# Nanobody design against UPF0250 protein PN36_04485

The target was the bacterial UPF0250 protein PN36_04485: MNDEDIDLFDFPCEFSLKVMGKSADDFEVLIVKIVRRHCQDLGAVTTRSSKGGKYMSVTVAITAQSRIQLDALYTELSGHERVVMVL

The starting nanobody, numbered sequentially, was: EVQLQASGGGFVQPGGSLRLSCAASGATSGFRAAGWFRQAPGKEREFVSAIILFTGSFHYYADSVKGRFTISRDNSKNTVYLQMNSLRAEDTATYYCAWWSVEDSDDGFAYWGQGTQVTVSS

Predicted starting complex, target first:
């Protein structure tokens, strides 16, 4: 597993992006806006809260066009003050 | 089924260091990230650190641990580590490793390991 840092293999590909942050009413809208700057067509958007309600996640299905697109999306999301992490 | 085994906790004085390990076994191919949460008595479990498994470029830290904790993956298969330096009393907690698949677990959150206790005291 030394090569667990594997690039996504065949672009374009289906990719489920999960973004976690502290719970807030506008978090889903925030994440969707950011993702749409990088991806034109979004698939399903699903929002879940942790058991304690302190954290929530937004999962966005996308068609990833390139490694460069994914890296840019992860970089913008991971740098956002409202985002705890991107999966 | 996935089994997560956390270890490396202990008692240290302020300023000391510990290294936590979390080894995953079983059906691990679907995981995208691994990391750590912690929970002090009477408090909610809180995020500490995570690393993205498939890119290697992204790792995350809570503000309270930046510069002191380092997350890594090892040559040991399916294992992540948390190097904790400059430990403070407020780092005292049960530390839980977490592994994430983008596909759902219950509640769309993480697969959790058993906790390992870290106690920082004079």
């Amino acid at each position: 597993m030394n090569d667990e840092d594997i690039d996504l293999f065949d672009f374009p590909c289906e990719f489920s992006l999960k973004v976690m942050g502290k719970s807030a009413d506008d978090f889903e809208v925030l994440i969707v806006k950011i993702v749409r700057r990088h991806c034109q067509d979004l698939g399903a958007v699903t929002t879940r809260s942790s058991k304690g309600g302190k954290y929530m996640s937004v999962t966005v299905a996308i068609t990833a066009q390139s490694r460069i697109q994914l890296d840019a999306l992860y970089t913008e999301l991971s740098g956002h003050e409202r985002v705890v992490m991107v999966l | 089924e996935v089994q997560l085994q956390a270890s490396g906790g202990g008692f240290v004085q302020p300023g000391g260091s510990l290294r936590l390990s979390c080894a995953a076994s079983g059906a691990t191919s679907g995981f995208r990230a691994a990391g750590w949460f912690r929970q002090a008595p009477g408090k909610e479990r809180e995020f500490v650190s995570a690393i993205i498994l498939f890119t290697g470029s992204f790792h995350y830290y809570a503000d309270s641990v930046k510069g002191r904790f380092t997350i890594s993956r090892d040559n040991s298969k399916n294992t992540v580590y948390l190097q904790m330096n400059s430990l403070r009393a407020e780092d005292t907690a049960t530390y839980y490793c977490a592994w994430w698949s983008v596909e759902d677990s219950d509640d769309g959150f993480a697969y959790w390991g058993q906790g390992t206790q870290v106690t920082v005291s004079s």

Every structure and binding outcome here came from computation rather than experiment.

## 1. Position 52

Replacing I with R at position 52, in the binder's CDR2, improved predicted binding. The isoleucine had rested against target L87, whereas arginine reached Y74 on a target helix. Binder Y60 and V102 gained hydrogen bonds to target S78 and K18, which may have offset the packing lost by binder F54. This variant became the baseline.

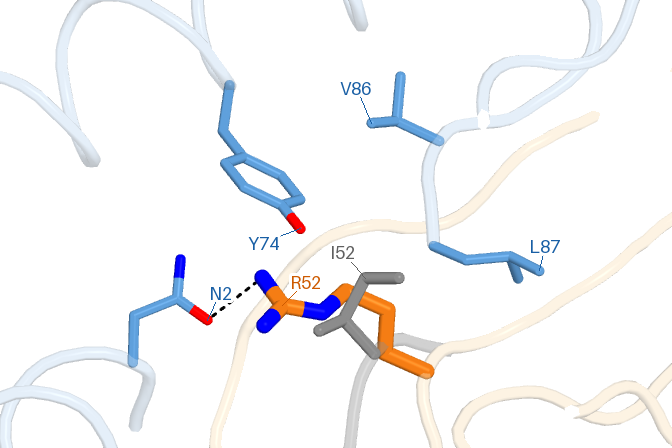
I to R at position 52 near target Y74 and L87, with the old side chain gray, the new one orange and target residues blue. Only one of the repeated predictions is pictured each time, with dashes for its possible hydrogen bonds; the text follows the consensus of the predictions, so the two can differ.

## 2. Position 102

With V to T at position 102, in CDR3, predicted binding was essentially unchanged. A backbone hydrogen bond to target K18 disappeared and threonine found no stable partner, so that bond apparently mattered little. Valine stayed.

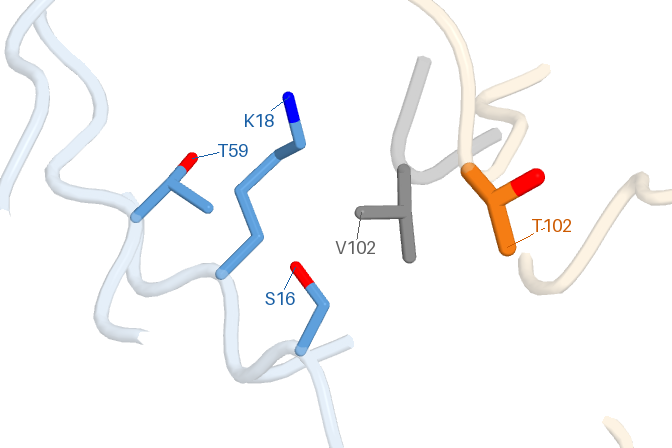
V to T at position 102, beside target S16, K18 and T59.

## 3. Positions 32, 52, 54 and 108

This variant combined R to V at position 32, R to S at 52, F to Y at 54 and G to V at 108. It underperformed badly in silico, yielded no reliable binding geometry and was dropped. Binder R32 had hydrogen-bonded to target Y74 and the backbone of S16 and L87, which valine's side chain cannot do. That was a plausible cause, though no replacement could be singled out.

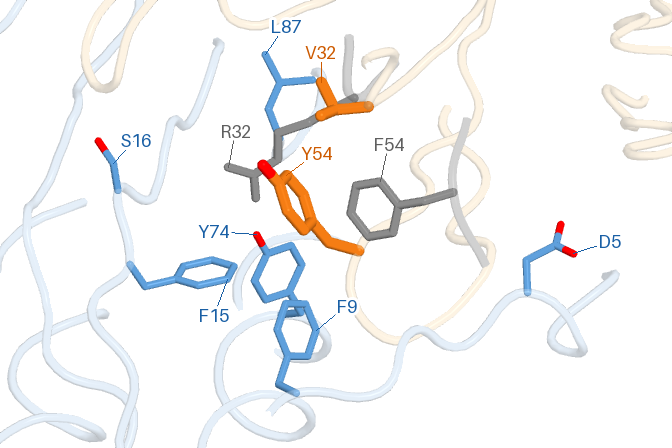
R to V at position 32 and F to Y at 54, with target F15, S16, Y74 and L87.

## 4. Position 103

E to Y at position 103, in CDR3, left predicted binding about level and was not kept. Glutamate had only grazed target K18, and tyrosine made no lasting contact. Elsewhere, binder F37 and F47 gained packing on target M20 while bonds to K18 were lost, perhaps an even trade.

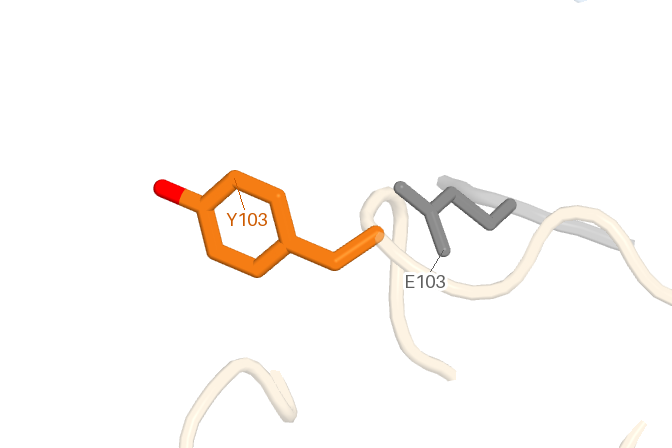
E to Y at position 103, overlaid on the new pose, with no target residue close enough to draw.

## 5. Position 108

Predicted binding improved with G to D at position 108, in CDR3. Glycine had merely brushed target R48, but aspartate hydrogen-bonded to the backbone of target K51, and binder D107 formed a salt bridge with that lysine. These polar links probably helped secure the loop, and the variant became the baseline.

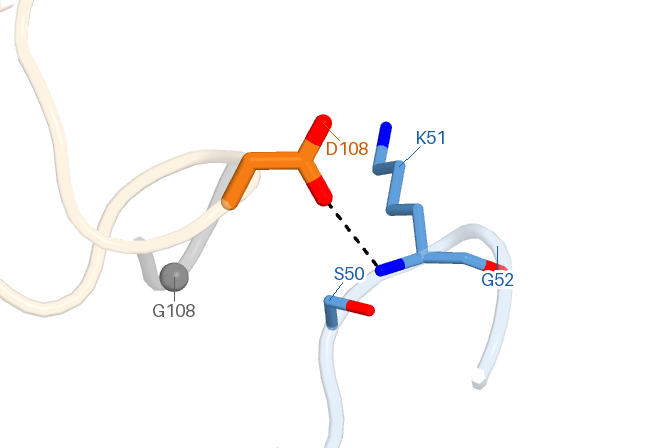
G to D at position 108, overlaid on the new pose, by target S50, K51 and G52.

## 6. Positions 33, 56, 58 and 109

A to M at position 33, G to S at 56, F to I at 58 and F to Y at 109 together reduced predicted binding sharply. No dependable pose emerged. Binder F58 had lain against target Y74, T75 and S78, and F109 against a broad patch including M20 and Y55. Disturbing either might have hurt, but the effects were inseparable, and all were discarded.

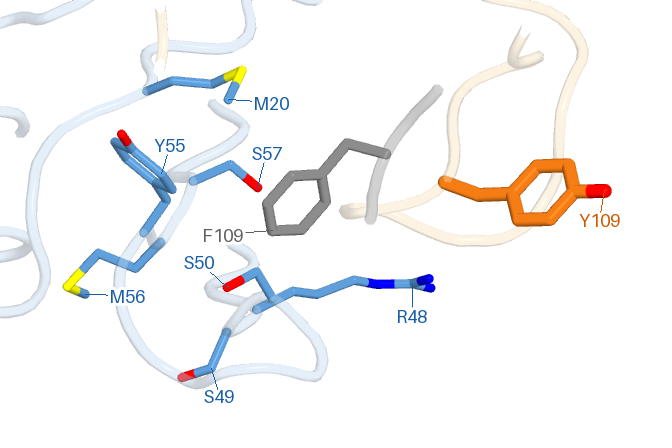
F to Y at position 109, laid onto the earlier pose, among target M20, S50, Y55 and S57.

## 7. Position 100

W to M at position 100, in CDR3, underperformed heavily in silico. Tryptophan had covered M85 and L87 on a target strand, and with methionine the binder's placement became uncertain. The broad, rigid ring seemed necessary in this baseline, and it stayed.

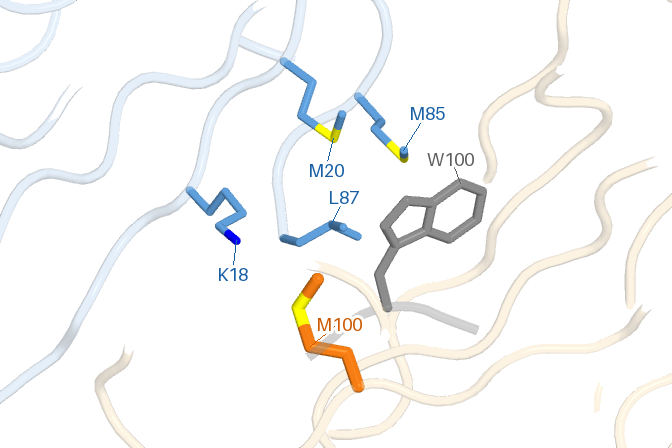
W to M at position 100, near target M20, M85 and L87.

## 8. Position 52

Predicted binding fell steeply with R to F at position 52. Phenylalanine retained the contact with target Y74 and added M1 and L87, so the contacts did not explain the loss. Arginine's flexibility or polar tip may have mattered, and it was retained.

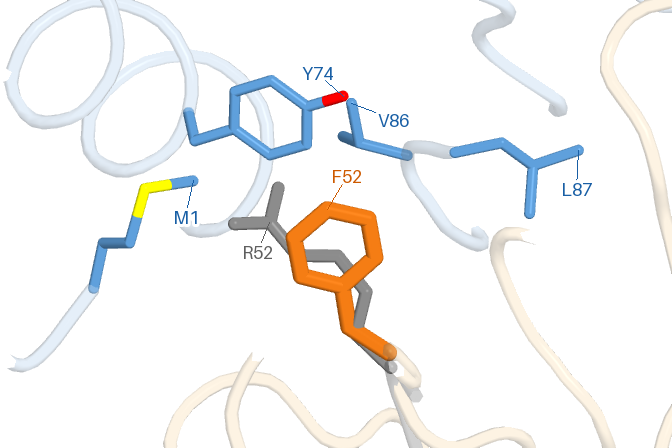
R to F at position 52, with target M1, Y74 and L87.

## 9. Position 55

The variant with T to F at position 55, in CDR2, outperformed the baseline in silico and replaced it. Threonine had hydrogen-bonded to target R67. Phenylalanine instead settled against the target's helical residues I6, R67, L70, D71 and Y74, and covering their nonpolar surfaces was probably worth more than that bond.

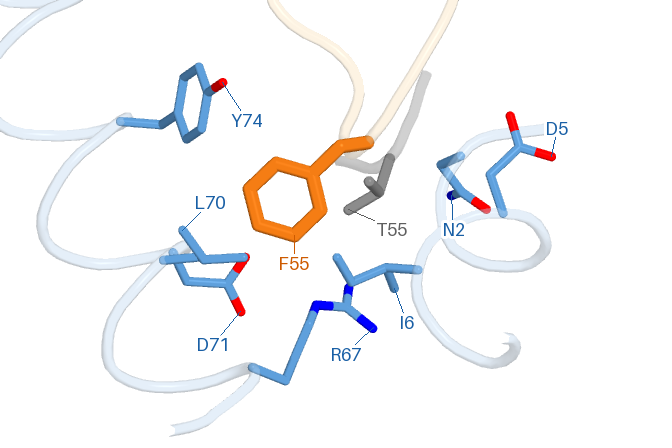
T to F at position 55, among target I6, R67, L70, D71 and Y74.

## 10. Position 100

On the new baseline, W to M at position 100 greatly reduced predicted binding. Methionine kept target L87 but exchanged M85 for K18. The binder shifted, and its F55 and F58 lost target D71 and T75, respectively. Tryptophan apparently still steadied the pose, so it remained.

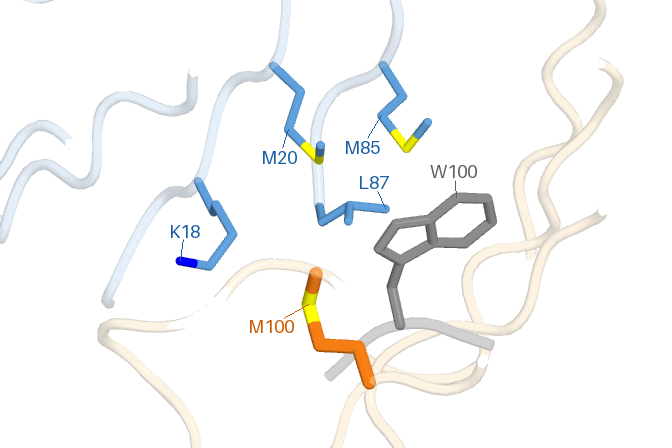
W to M at position 100, with target K18, M85 and L87.

## 11. Positions 32, 54, 55 and 109

Combining R to F at position 32, F to Y at 54, F to M at 55 and F to M at 109 reduced predicted binding severely. The pose moved, and binder position 32 lost its hydrogen bonds to the target backbone. Position 54 lost target F15, position 55 lost I6, R67 and D71, and position 109 only skimmed M85. Blame could not be apportioned, and the baseline stood.

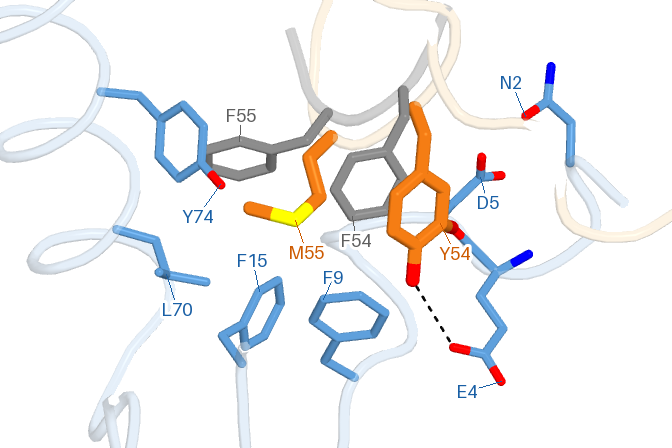
F to M at position 55 and F to Y at 54, near target F9, F15, L70 and Y74.

## 12. Positions 34, 101, 104 and 109

A to G at position 34, S to T at 101, D to L at 104 and F to L at 109 jointly improved predicted binding. The contacts offered no explanation. Binder position 34 stayed off the target, 101 remained marginal, 104 lost its salt bridge to target K18, and 109 gave up its extensive packing. All four entered the baseline, with none individually credited.

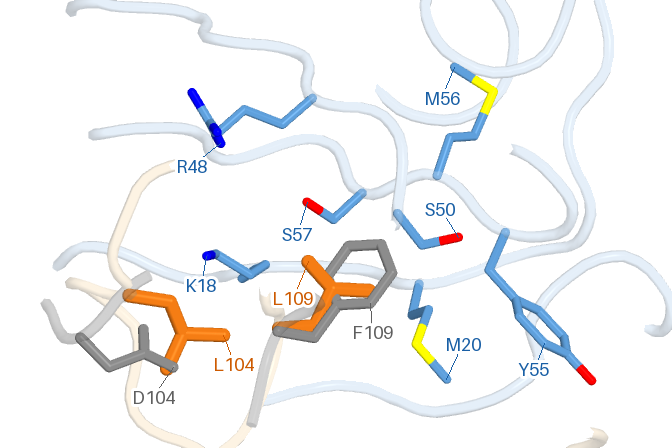
F to L at position 109 and D to L at 104, near target K18, M20 and Y55.

## 13. Position 100

W to M at position 100 now outperformed the baseline in silico and was carried forward. Methionine held both target M85 and L87, while binder F37 gained target M20 and binder V102 gained target L17. Only the four replacements of variant 12 distinguished this setting from variant 10, so they may have reshaped CDR3 to suit a slimmer side chain.

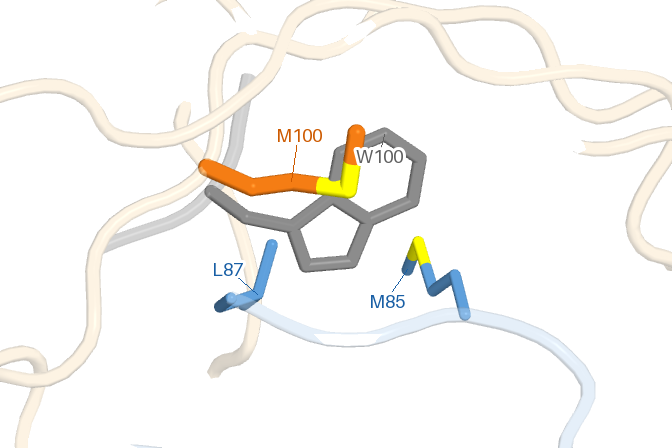
W to M at position 100, against target M85 and L87.

## 14. Position 55

F to E at position 55 reduced predicted binding. Glutamate formed a salt bridge with target R67, but abandoned I6, L70 and Y74 and approached the like-charged D7. Binder R52 also lost a hydrogen bond to the backbone of target V86. The ion pair apparently could not replace the packing, and phenylalanine stayed.

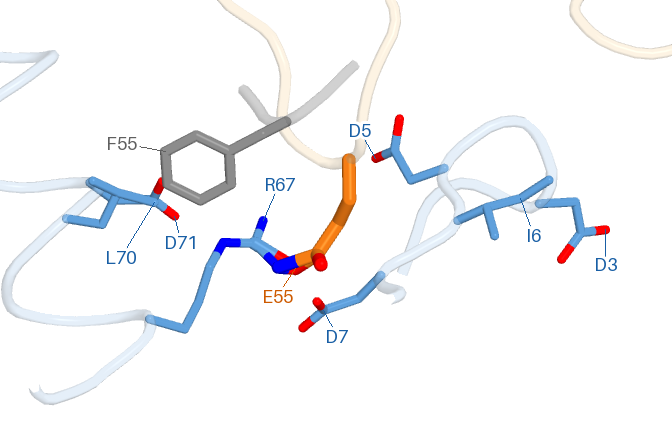
F to E at position 55, near target I6, D7 and R67.

## 15. Position 109

Restoring the ring with L to F at position 109 made no real difference to predicted binding. Leucine by then touched target M20, and phenylalanine added K18 and L87 without benefit. Either hydrophobic residue seemed adequate, and leucine remained.

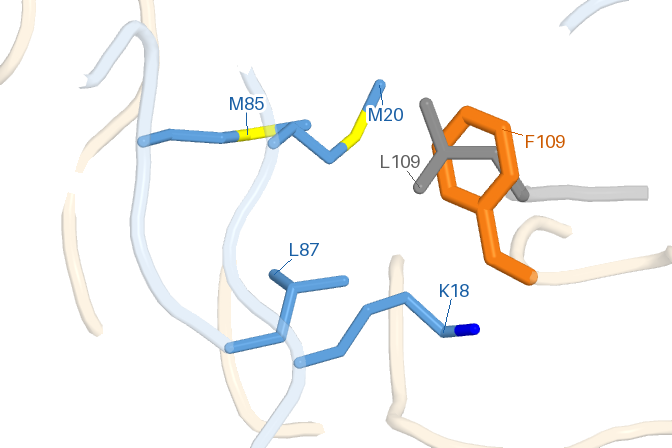
L to F at position 109, with target K18, M20 and L87.

## 16. Position 55

F to D at position 55 underperformed in silico and was set aside. Aspartate paired with target R67 but sat close to the negatively charged D71, the ring's packing vanished, and the pose shifted. As with glutamate, an acid seemed poorly suited to this partly nonpolar, partly acidic patch.

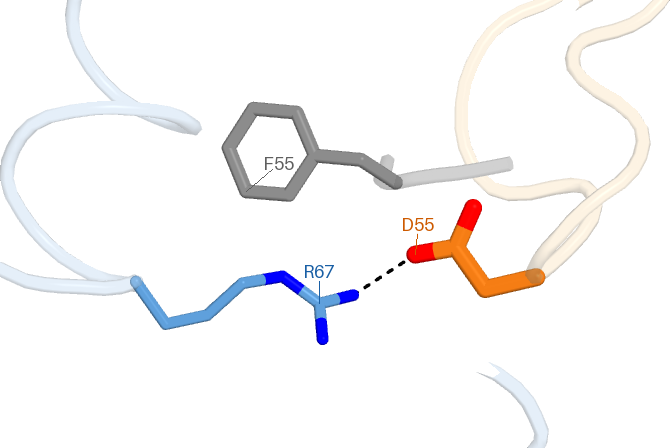
F to D at position 55, overlaid on the new pose, beside target R67.

## 17. Position 100

Predicted binding dropped with M to I at position 100. Isoleucine still met target M85 and L87, but binder V102 lost target S16 and L17. Branching near the backbone may have disturbed the loop, and methionine was kept.

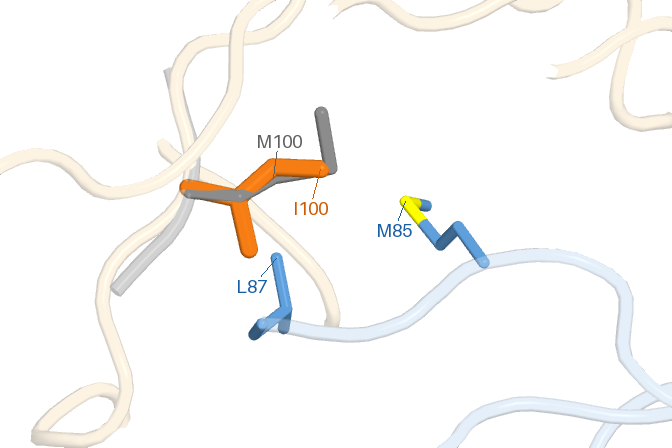
M to I at position 100, against target M85 and L87.

## 18. Position 102

With V to D at position 102, predicted binding was reduced, so valine stayed. It had packed against target S16, L17 and L87, whereas aspartate scarcely reached S16. Uncharged, valine-shaped threonine had been tolerated in an earlier baseline, suggesting that charge or shape was the problem.

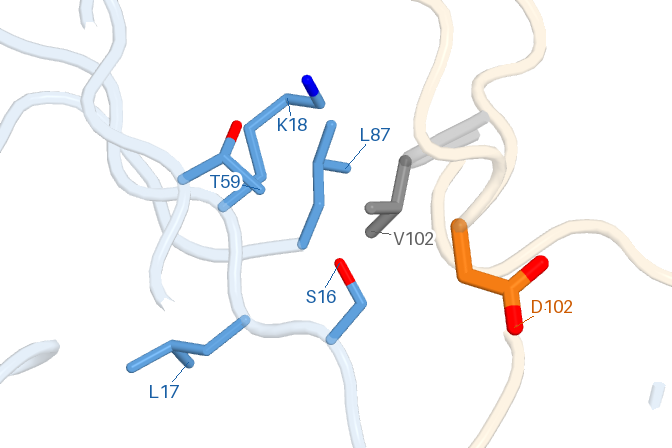
V to D at position 102, near target S16, L17 and L87.

## What the predictions favored

The best design was variant 13, which far outperformed the starting nanobody in silico and had a confidently modelled interface.

Its sequence was: EVQLQASGGGFVQPGGSLRLSCAASGATSGFRAGGWFRQAPGKEREFVSAIRLFFGSFHYYADSVKGRFTISRDNSKNTVYLQMNSLRAEDTATYYCAWMTVELSDDDLAYWGQGTQVTVSS

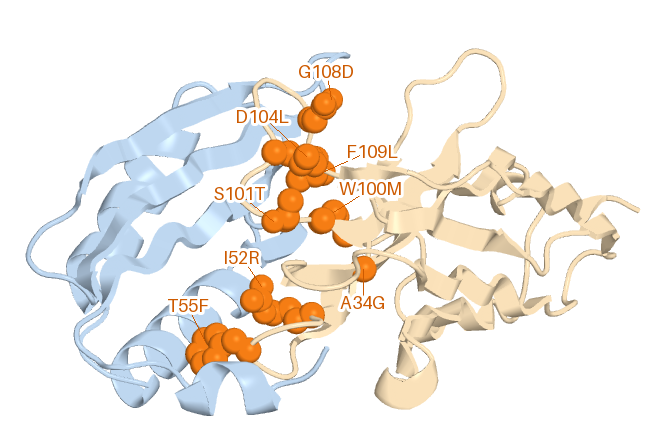
The final complex, with the target pale blue, the binder pale orange and side chains differing from the start as orange spheres.

On the target's helices, the predictions favored aromatic packing: binder F55 against I6, L70 and Y74, with binder F58 over Y74, T75 and S78. On the strands, they favored hydrophobic cover, with binder M100 on M85 and L87, binder V102 on S16, L17 and L87, and leucine or phenylalanine at 109 by target M20. The binder's framework residues F37, F47 and Y60 extended that cover, though they were never varied.

The favored polar residues reached the target backbone. Binder R52 bonded to target V86, and D108 helped when introduced, although its contact did not persist. Binder R32 bonded to target S16 and L87, but was only ever replaced in groups.

The predictions argued against acids at binder positions 55 and 102, phenylalanine at 52 and isoleucine at 100. They favored methionine over tryptophan at 100 only once the replacements at 34, 101, 104 and 109 were in place.